The target is a bacterial 6-carboxy-5,6,7,8-tetrahydropterin synthase. Its site is mostly helical, with adjoining loops, and mixes small nonpolar side chains, exposed backbone and charged groups.

Target sequence: MPMETFVAEAILTRIEISKDYLNFSAGHFTLFSATERENLHGHNFRVRCAVTAQVGEGGLTFDYVILKRALKELCDALDERMLLPLESPYLRIERRDGLVLAHFADERIPFLDRDVLLLPIRNVTIEELAPLLLGRLRAHPEIAAMAAAIRAIELGVSSGQGQWAIAQSESVSA

Starting minibinder, 69 residues: GARERAVRAFIRVVQRDPALAREYGGEDSEEKLAEYLKLSGAEFYELTSPVFNKNPELNEQYIAEVQAQ

In silico complex, binder last:
Amino acid sequence: MPMETFVAEAILTRIEISKDYLNFSAGHFTLFSATERENLHGHNFRVRCAVTAQVGEGGLTFDYVILKRALKELCDALDERMLLPLESPYLRIERRDGLVLAHFADERIPFLDRDVLLLPIRNVTIEELAPLLLGRLRAHPEIAAMAAAIRAIELGVSSGQGQWAIAQSESVSA
Amino acid sequence: GARERAVRAFIRVVQRDPALAREYGGEDSEEKLAEYLKLSGAEFYELTSPVFNKNPELNEQYIAEVQAQ
């Protein structure tokens, strides 16, 4: 057995961040099958986050300003864009003549490149946006730099009242 | 600062997989470092999300690399 570590009993604090500015307005449509999709529409998506961390040596858990700034950056990256899924088996993306063409069944849906954001997900749903944004938060340079202080992260995405998709991860070791 | 550590970490972890190294790491990692340091925050997400979404183990390695610096 490796040398035993003396670990003081840790008090964990769960801090929830839910600010009005943590939102993004985006267009999308859900793809149901090779022949069925929603009409194009949009939502004001909302984001919230909770971080569980050890209340440690300075009576502080982590820098909330960093977390808030990272969350805002995640939201702003999706804001005012038509979101399209790169991993869908039902949608083919083609760039042609300065346009992004989304091919669905026999349809060709043109967009200006500046209006589109291509995401590495299978469908633009809150169930897929939540884990995508959680992964981006965890990869954020300043968040990754303080990962040792973080025991768990939860990130929620909503497209309307009463519907939240929540993705979560636990840190590996402390 | 933190952005440079993150970019170095990303390059290191993609270099561990020959296919990812060809697509993301290039032939000269210092050249790629200079290139990726020019990216905005949004562009950094667009670069790294496809890799980490398909390879969750690389995300963990990346975080460890950032912390090791």

All structures and binding outcomes here are computational estimates, and none has been measured. Each round alters the template, meaning the best design so far. Substituted residues belong to the binder, and the partners they contact belong to the target.

Problem 1. Does asparagine 53 to valine improve predicted affinity?

Solution. No, predicted affinity drops sharply. Asn53, in binder helix 4, hydrogen-bonds to the backbone of target Pro120. Valine's side chain cannot make that bond, which may be why the variant has no reliable placement on the target.

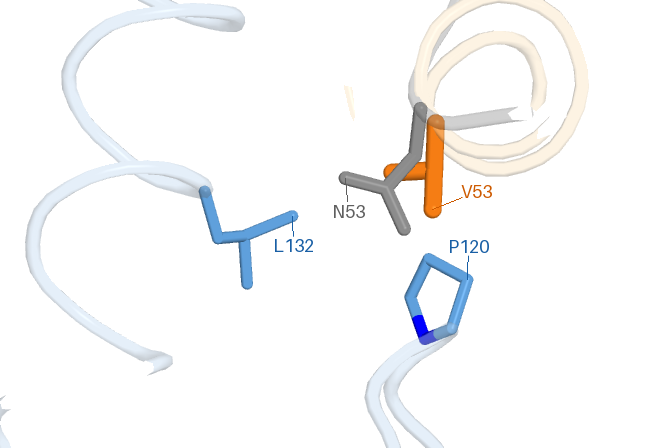
Asparagine 53 to valine, overlaid on the template's pose, with the old side chain gray, the new one orange, and target Pro120 and Leu132 blue. Each close-up shows one of several predicted models, with close polar atoms joined by dashes; the text counts only contacts that most of the models share.

Problem 2. What is the verdict on arginine 3 to histidine with tyrosine 62 to phenylalanine?

Solution. Strongly detrimental to predicted binding, with no dependable pose. Arg3 only grazes target Pro141, whereas Tyr62, in helix 5, rests on Ala139 and hydrogen-bonds to its backbone. Losing the tyrosine hydroxyl is a plausible cause, though neither substitution is tested alone.

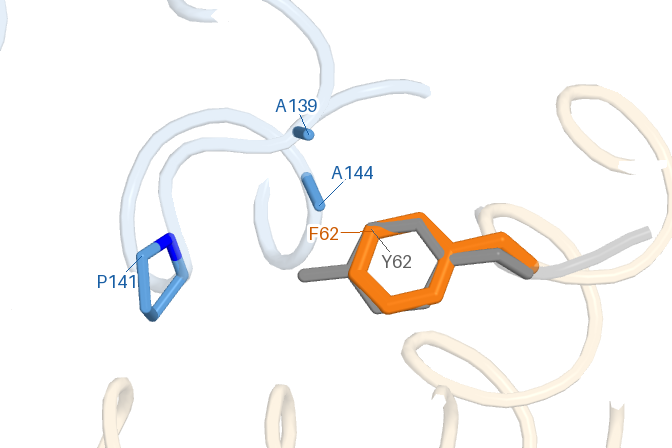
Tyrosine 62 to phenylalanine, overlaid on the template's pose, with target Ala139, Pro141 and Ala144.

Problem 3. What does alanine 2 to leucine with glutamine 67 to methionine do to affinity?

Solution. It greatly reduces predicted affinity. Ala2, in helix 1, sits against target Pro141 and Glu142, while Gln67 skims Ala144 through Ala148. The variant's placement is uncertain, and these contacts do not explain the loss.

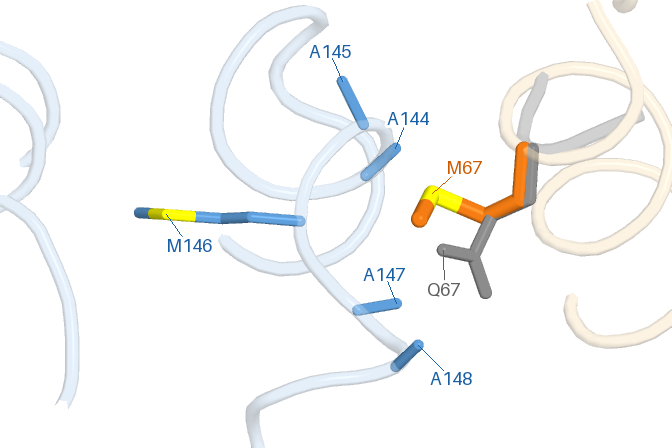
Glutamine 67 to methionine, overlaid on the template's pose, with target Ala144 through Ala148.

Problem 4. Would serine 49 to tyrosine with glutamine 67 to aspartate tighten or loosen the grip?

Solution. The modelled grip loosens greatly, and no convincing pose emerges. Ser49 hydrogen-bonds to target Arg136, where a bulky ring may not fit. Aspartate also brings a charge toward the target's alanine-rich stretch, so either substitution could be responsible.

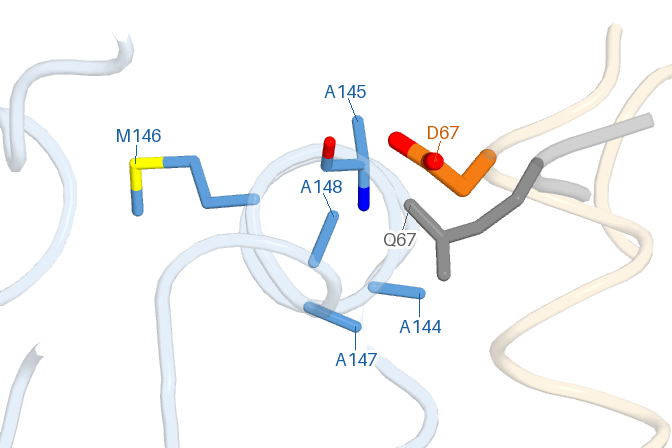
Glutamine 67 to aspartate, with target Ala144 through Ala148.

Problem 5. Does isoleucine 63 to leucine make a weaker binder?

Solution. Yes, it is predicted to be far weaker, with no trustworthy pose. Ile63, in helix 5, lies against target Arg138. Leucine has the same size but branches farther from the backbone, so shape appears to matter here.

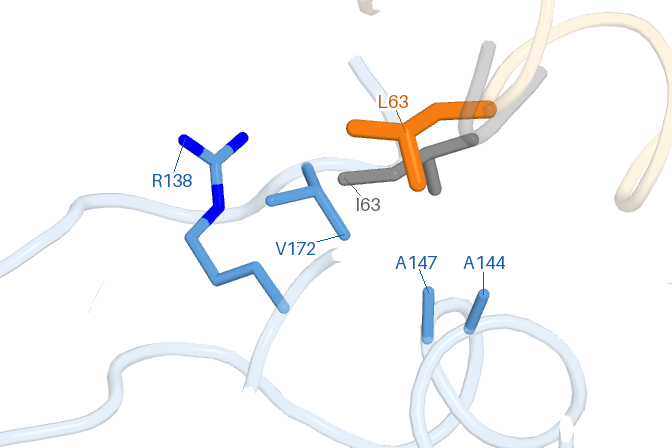
Isoleucine 63 to leucine, with target Arg138, Ala144, Ala147 and Val172.

Problem 6. Is the asparagine 59 to leucine variant better, worse or the same as the template?

Solution. Far better in predicted binding. Asn59, in helix 5, hardly reaches target Gly135, Arg138 and Ala139, while leucine settles against the latter two. It probably covers the alanine methyl and the nonpolar stem of the arginine better than an amide can. This variant becomes the template.

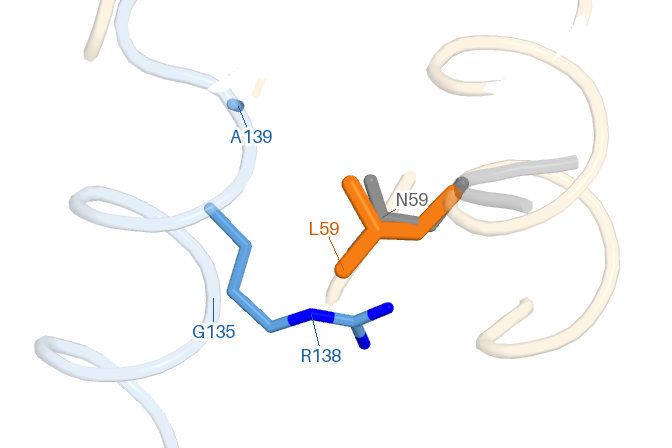
Asparagine 59 to leucine, with target Gly135, Arg138 and Ala139.

Problem 7. Does arginine 5 to proline with glutamate 60 to methionine improve affinity?

Solution. No, predicted affinity drops. Glu60 forms a salt bridge with target Arg138, whereas methionine only brushes Arg138 and Val172. Position 5 loses its faint contact with Ala145, and proline may disturb helix 1. Binder Gln67 gains contact with target Ala147, evidently without making up the loss.

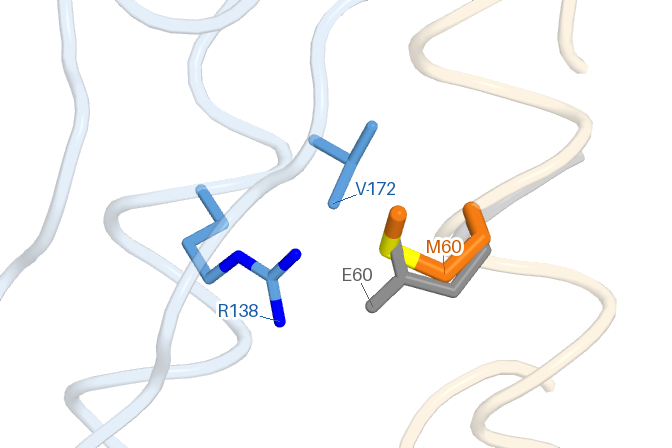
Glutamate 60 to methionine, with target Arg138 and Val172.

Problem 8. What is the verdict on arginine 3 to alanine with alanine 42 to threonine?

Solution. About neutral for predicted binding, so the template stays. Position 3 grazes target Pro141 either way. Threonine, in helix 4, leans on Ala77, which alanine scarcely meets in this template, but the pair brings no clear benefit.

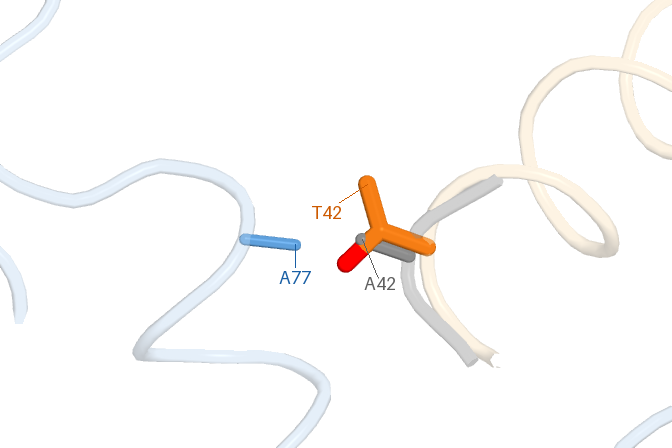
Alanine 42 to threonine, with target Ala77.

Problem 9. What does alanine 42 to valine with tyrosine 45 to leucine do to affinity?

Solution. It sharply reduces predicted affinity and leaves the pose unresolved. Tyr45, in helix 4, hydrogen-bonds to target Glu73 and lies against Glu73, Leu74 and Arg136. Leucine cannot keep that bond, and valine suits a helix less well than alanine, but this round cannot separate their effects.

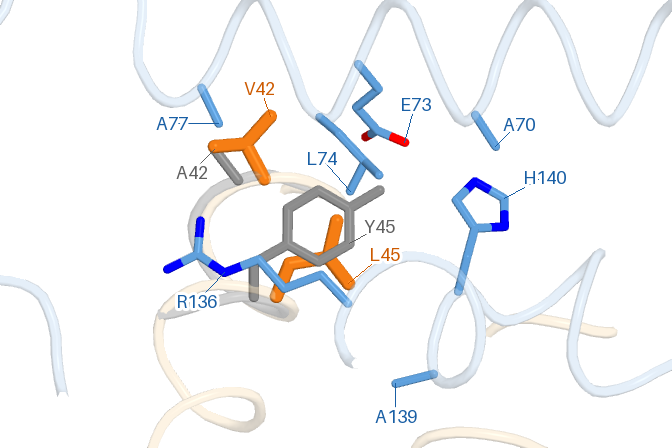
Tyrosine 45 to leucine and alanine 42 to valine, overlaid on the template's pose, with target residues including Glu73, Leu74, Ala77 and Arg136.

Problem 10. Would serine 49 to leucine with tyrosine 62 to methionine tighten or loosen the grip?

Solution. The computed grip is much looser, with no credible placement. Both substitutions remove a hydroxyl, from residues that hydrogen-bond to target Arg136 and the Ala139 backbone respectively. Together with rounds 2 and 4, this suggests that well-placed polar groups matter at one or both positions.

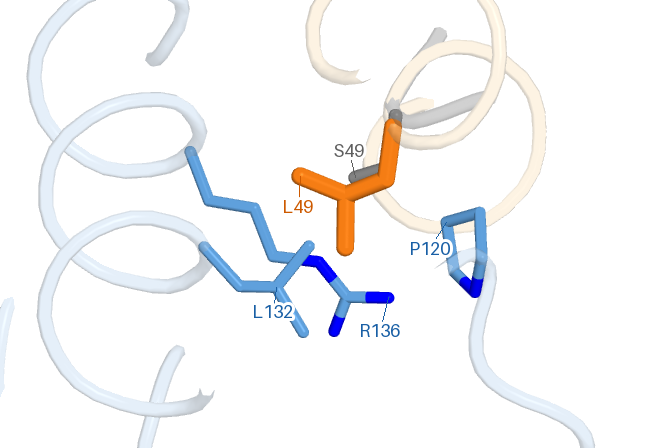
Serine 49 to leucine, overlaid on the template's pose, with target Pro120, Leu132 and Arg136.

Problem 11. Does arginine 3 to methionine with tyrosine 45 to leucine make a weaker binder?

Solution. No, it is predicted to be stronger, and both substitutions enter the template. Met3 only grazes target Pro141, as arginine does. Leu45 trades tyrosine's contacts with Glu73, Leu74 and Arg136 for Ala139 and His140. The Glu73 bond thus looks dispensable, and suspicion for round 9 shifts to Val42, alone or combined with the leucine.

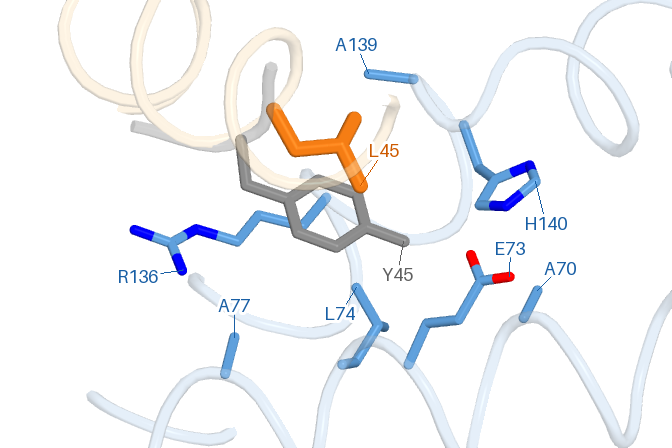
Tyrosine 45 to leucine, with target residues including Glu73, Arg136, Ala139 and His140.

Problem 12. Is tyrosine 62 to leucine with glutamine 67 to leucine better, worse or the same as the template?

Solution. Far worse in predicted binding. Leu62 loses the bond to the target's Ala139 backbone and hardly reaches Ala139 or Ala144. Gln67, which in this template bonds to the backbone of Ala144 and Ala145, gives way to nonpolar contact with Ala147 and Ala148. The lost bonds and looser fit at position 62 may explain the decline.

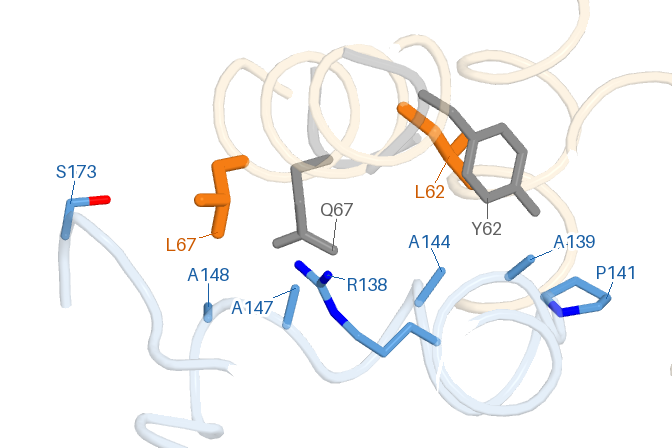
Tyrosine 62 to leucine and glutamine 67 to leucine, with target residues including Ala139, Ala144, Ala147 and Ala148.

Problem 13. Does glycine 41 to valine with proline 50 to isoleucine improve affinity?

Solution. Yes, predicted affinity improves, and both join the template. Gly41 has no lasting contact, while valine reaches target His140. Ile50 touches Pro120 less than proline does. The gain could come from the new contact or from a steadier helix 4, since glycine and proline both tend to destabilize helices.

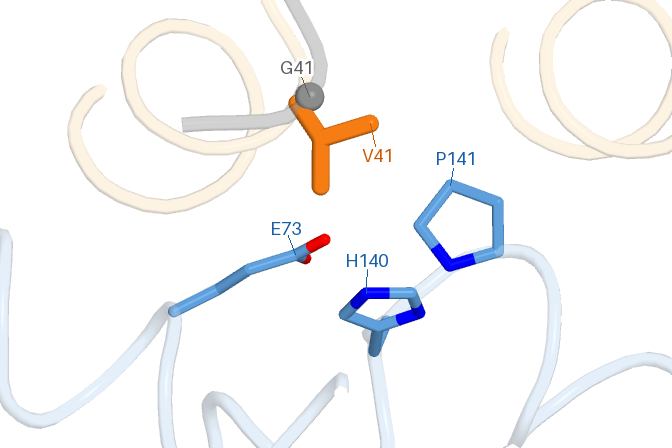
Glycine 41 to valine, with target Glu73, His140 and Pro141.

Problem 14. What is the verdict on alanine 2 to phenylalanine with glutamine 67 to leucine?

Solution. Roughly neutral for predicted binding, so neither is kept. Phe2 retains target Pro141 and Glu142 and adds Ala145. Leu67 lies against Ala147 and Ala148 but gives up backbone bonds to Ala144, Ala145 and Ala148. Unless phenylalanine masks a cost, Leu67 is tolerated, which points to Tyr62 as the larger loss in round 12.

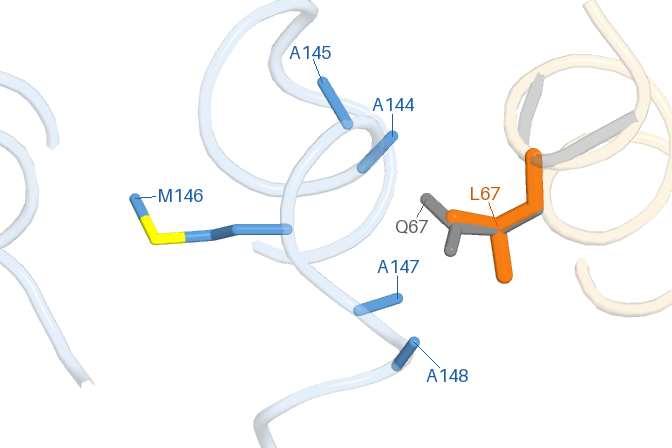
Glutamine 67 to leucine, with target Ala144 through Ala148.

Problem 15. What does leucine 45 to tyrosine do to affinity?

Solution. It greatly reduces predicted affinity. Leucine rests on target Ala139 and His140, while tyrosine bonds to the Ala70 backbone and meets Glu73, Leu74, Arg136 and His140. These broader contacts do not explain the drop, though the ring may fit awkwardly. This lone substitution shows that the template favors leucine, which stays.

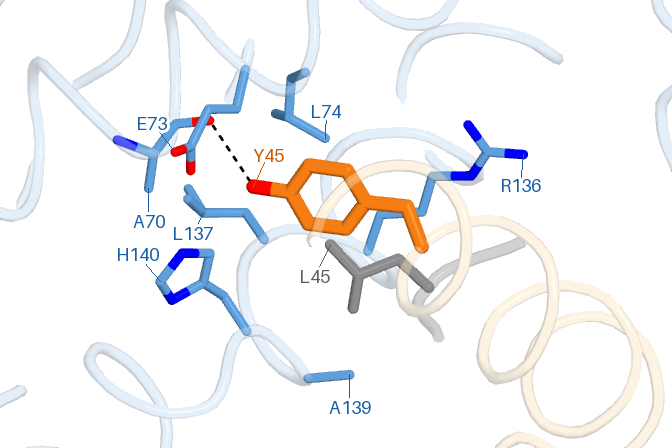
Leucine 45 to tyrosine, with target residues including Ala70, Glu73, Arg136 and His140.

Problem 16. Would leucine 45 to aspartate with leucine 59 to serine tighten or loosen the grip?

Solution. The modelled grip loosens greatly. The two leucines together cover target Arg138, Ala139 and His140, and neither replacement holds a stable contact. Binder Val66 also loses target Ala145. Short polar side chains probably prefer water to this patch.

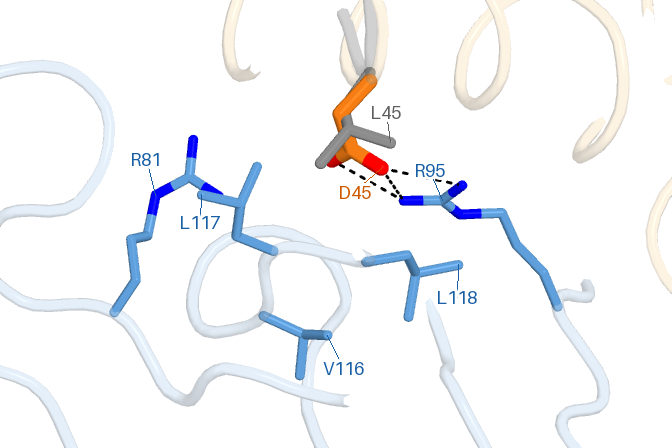
Leucine 45 to aspartate, with the old binder overlaid on the new pose, and target Arg81, Arg95, Val116, Leu117 and Leu118.

The best design overall comes from round 13 and is predicted to bind far better than the start. It carries arginine 3 to methionine, glycine 41 to valine, tyrosine 45 to leucine, proline 50 to isoleucine and asparagine 59 to leucine.

Final sequence: GAMERAVRAFIRVVQRDPALAREYGGEDSEEKLAEYLKLSVAEFLELTSIVFNKNPELLEQYIAEVQAQ

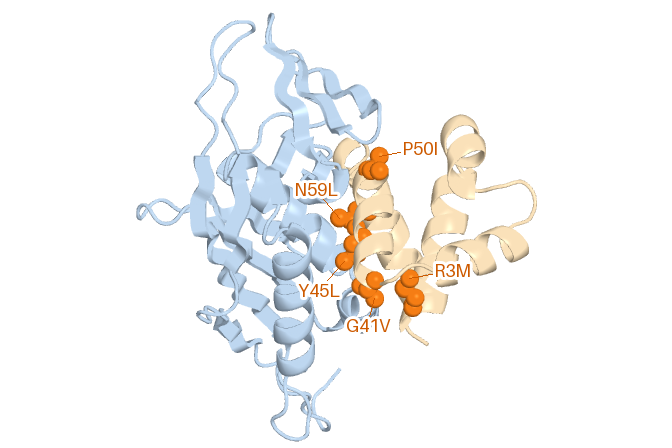
The final complex, with the target pale blue, the binder pale orange and side chains that differ from the start as orange spheres.

The predictions favor a binder whose helices 4 and 5 cover target Arg138 through Pro141 with well-fitted nonpolar side chains. Single substitutions support leucine at binder positions 45 and 59 and isoleucine at 63. Binder Val41, Phe44 and Phe52 extend that surface, with Ala2, Ala6 and Val66 at its edges.

Around this patch, the favored design keeps polar links from binder Ser49 to target Arg136, Asn53 to the Pro120 backbone, Tyr62 to the Ala139 backbone, Glu60 to Arg138 and Lys54 to Glu87. Of these, only Asn53 is tested alone, and Lys54 is never varied. Binder position 3 appears more permissive, and 67 may accept either glutamine or leucine.

The predictions argue against removing the tested polar links, placing short polar residues at 45 and 59, or restoring tyrosine at 45. A side chain's fit to this site appears to matter more than how many target residues it touches.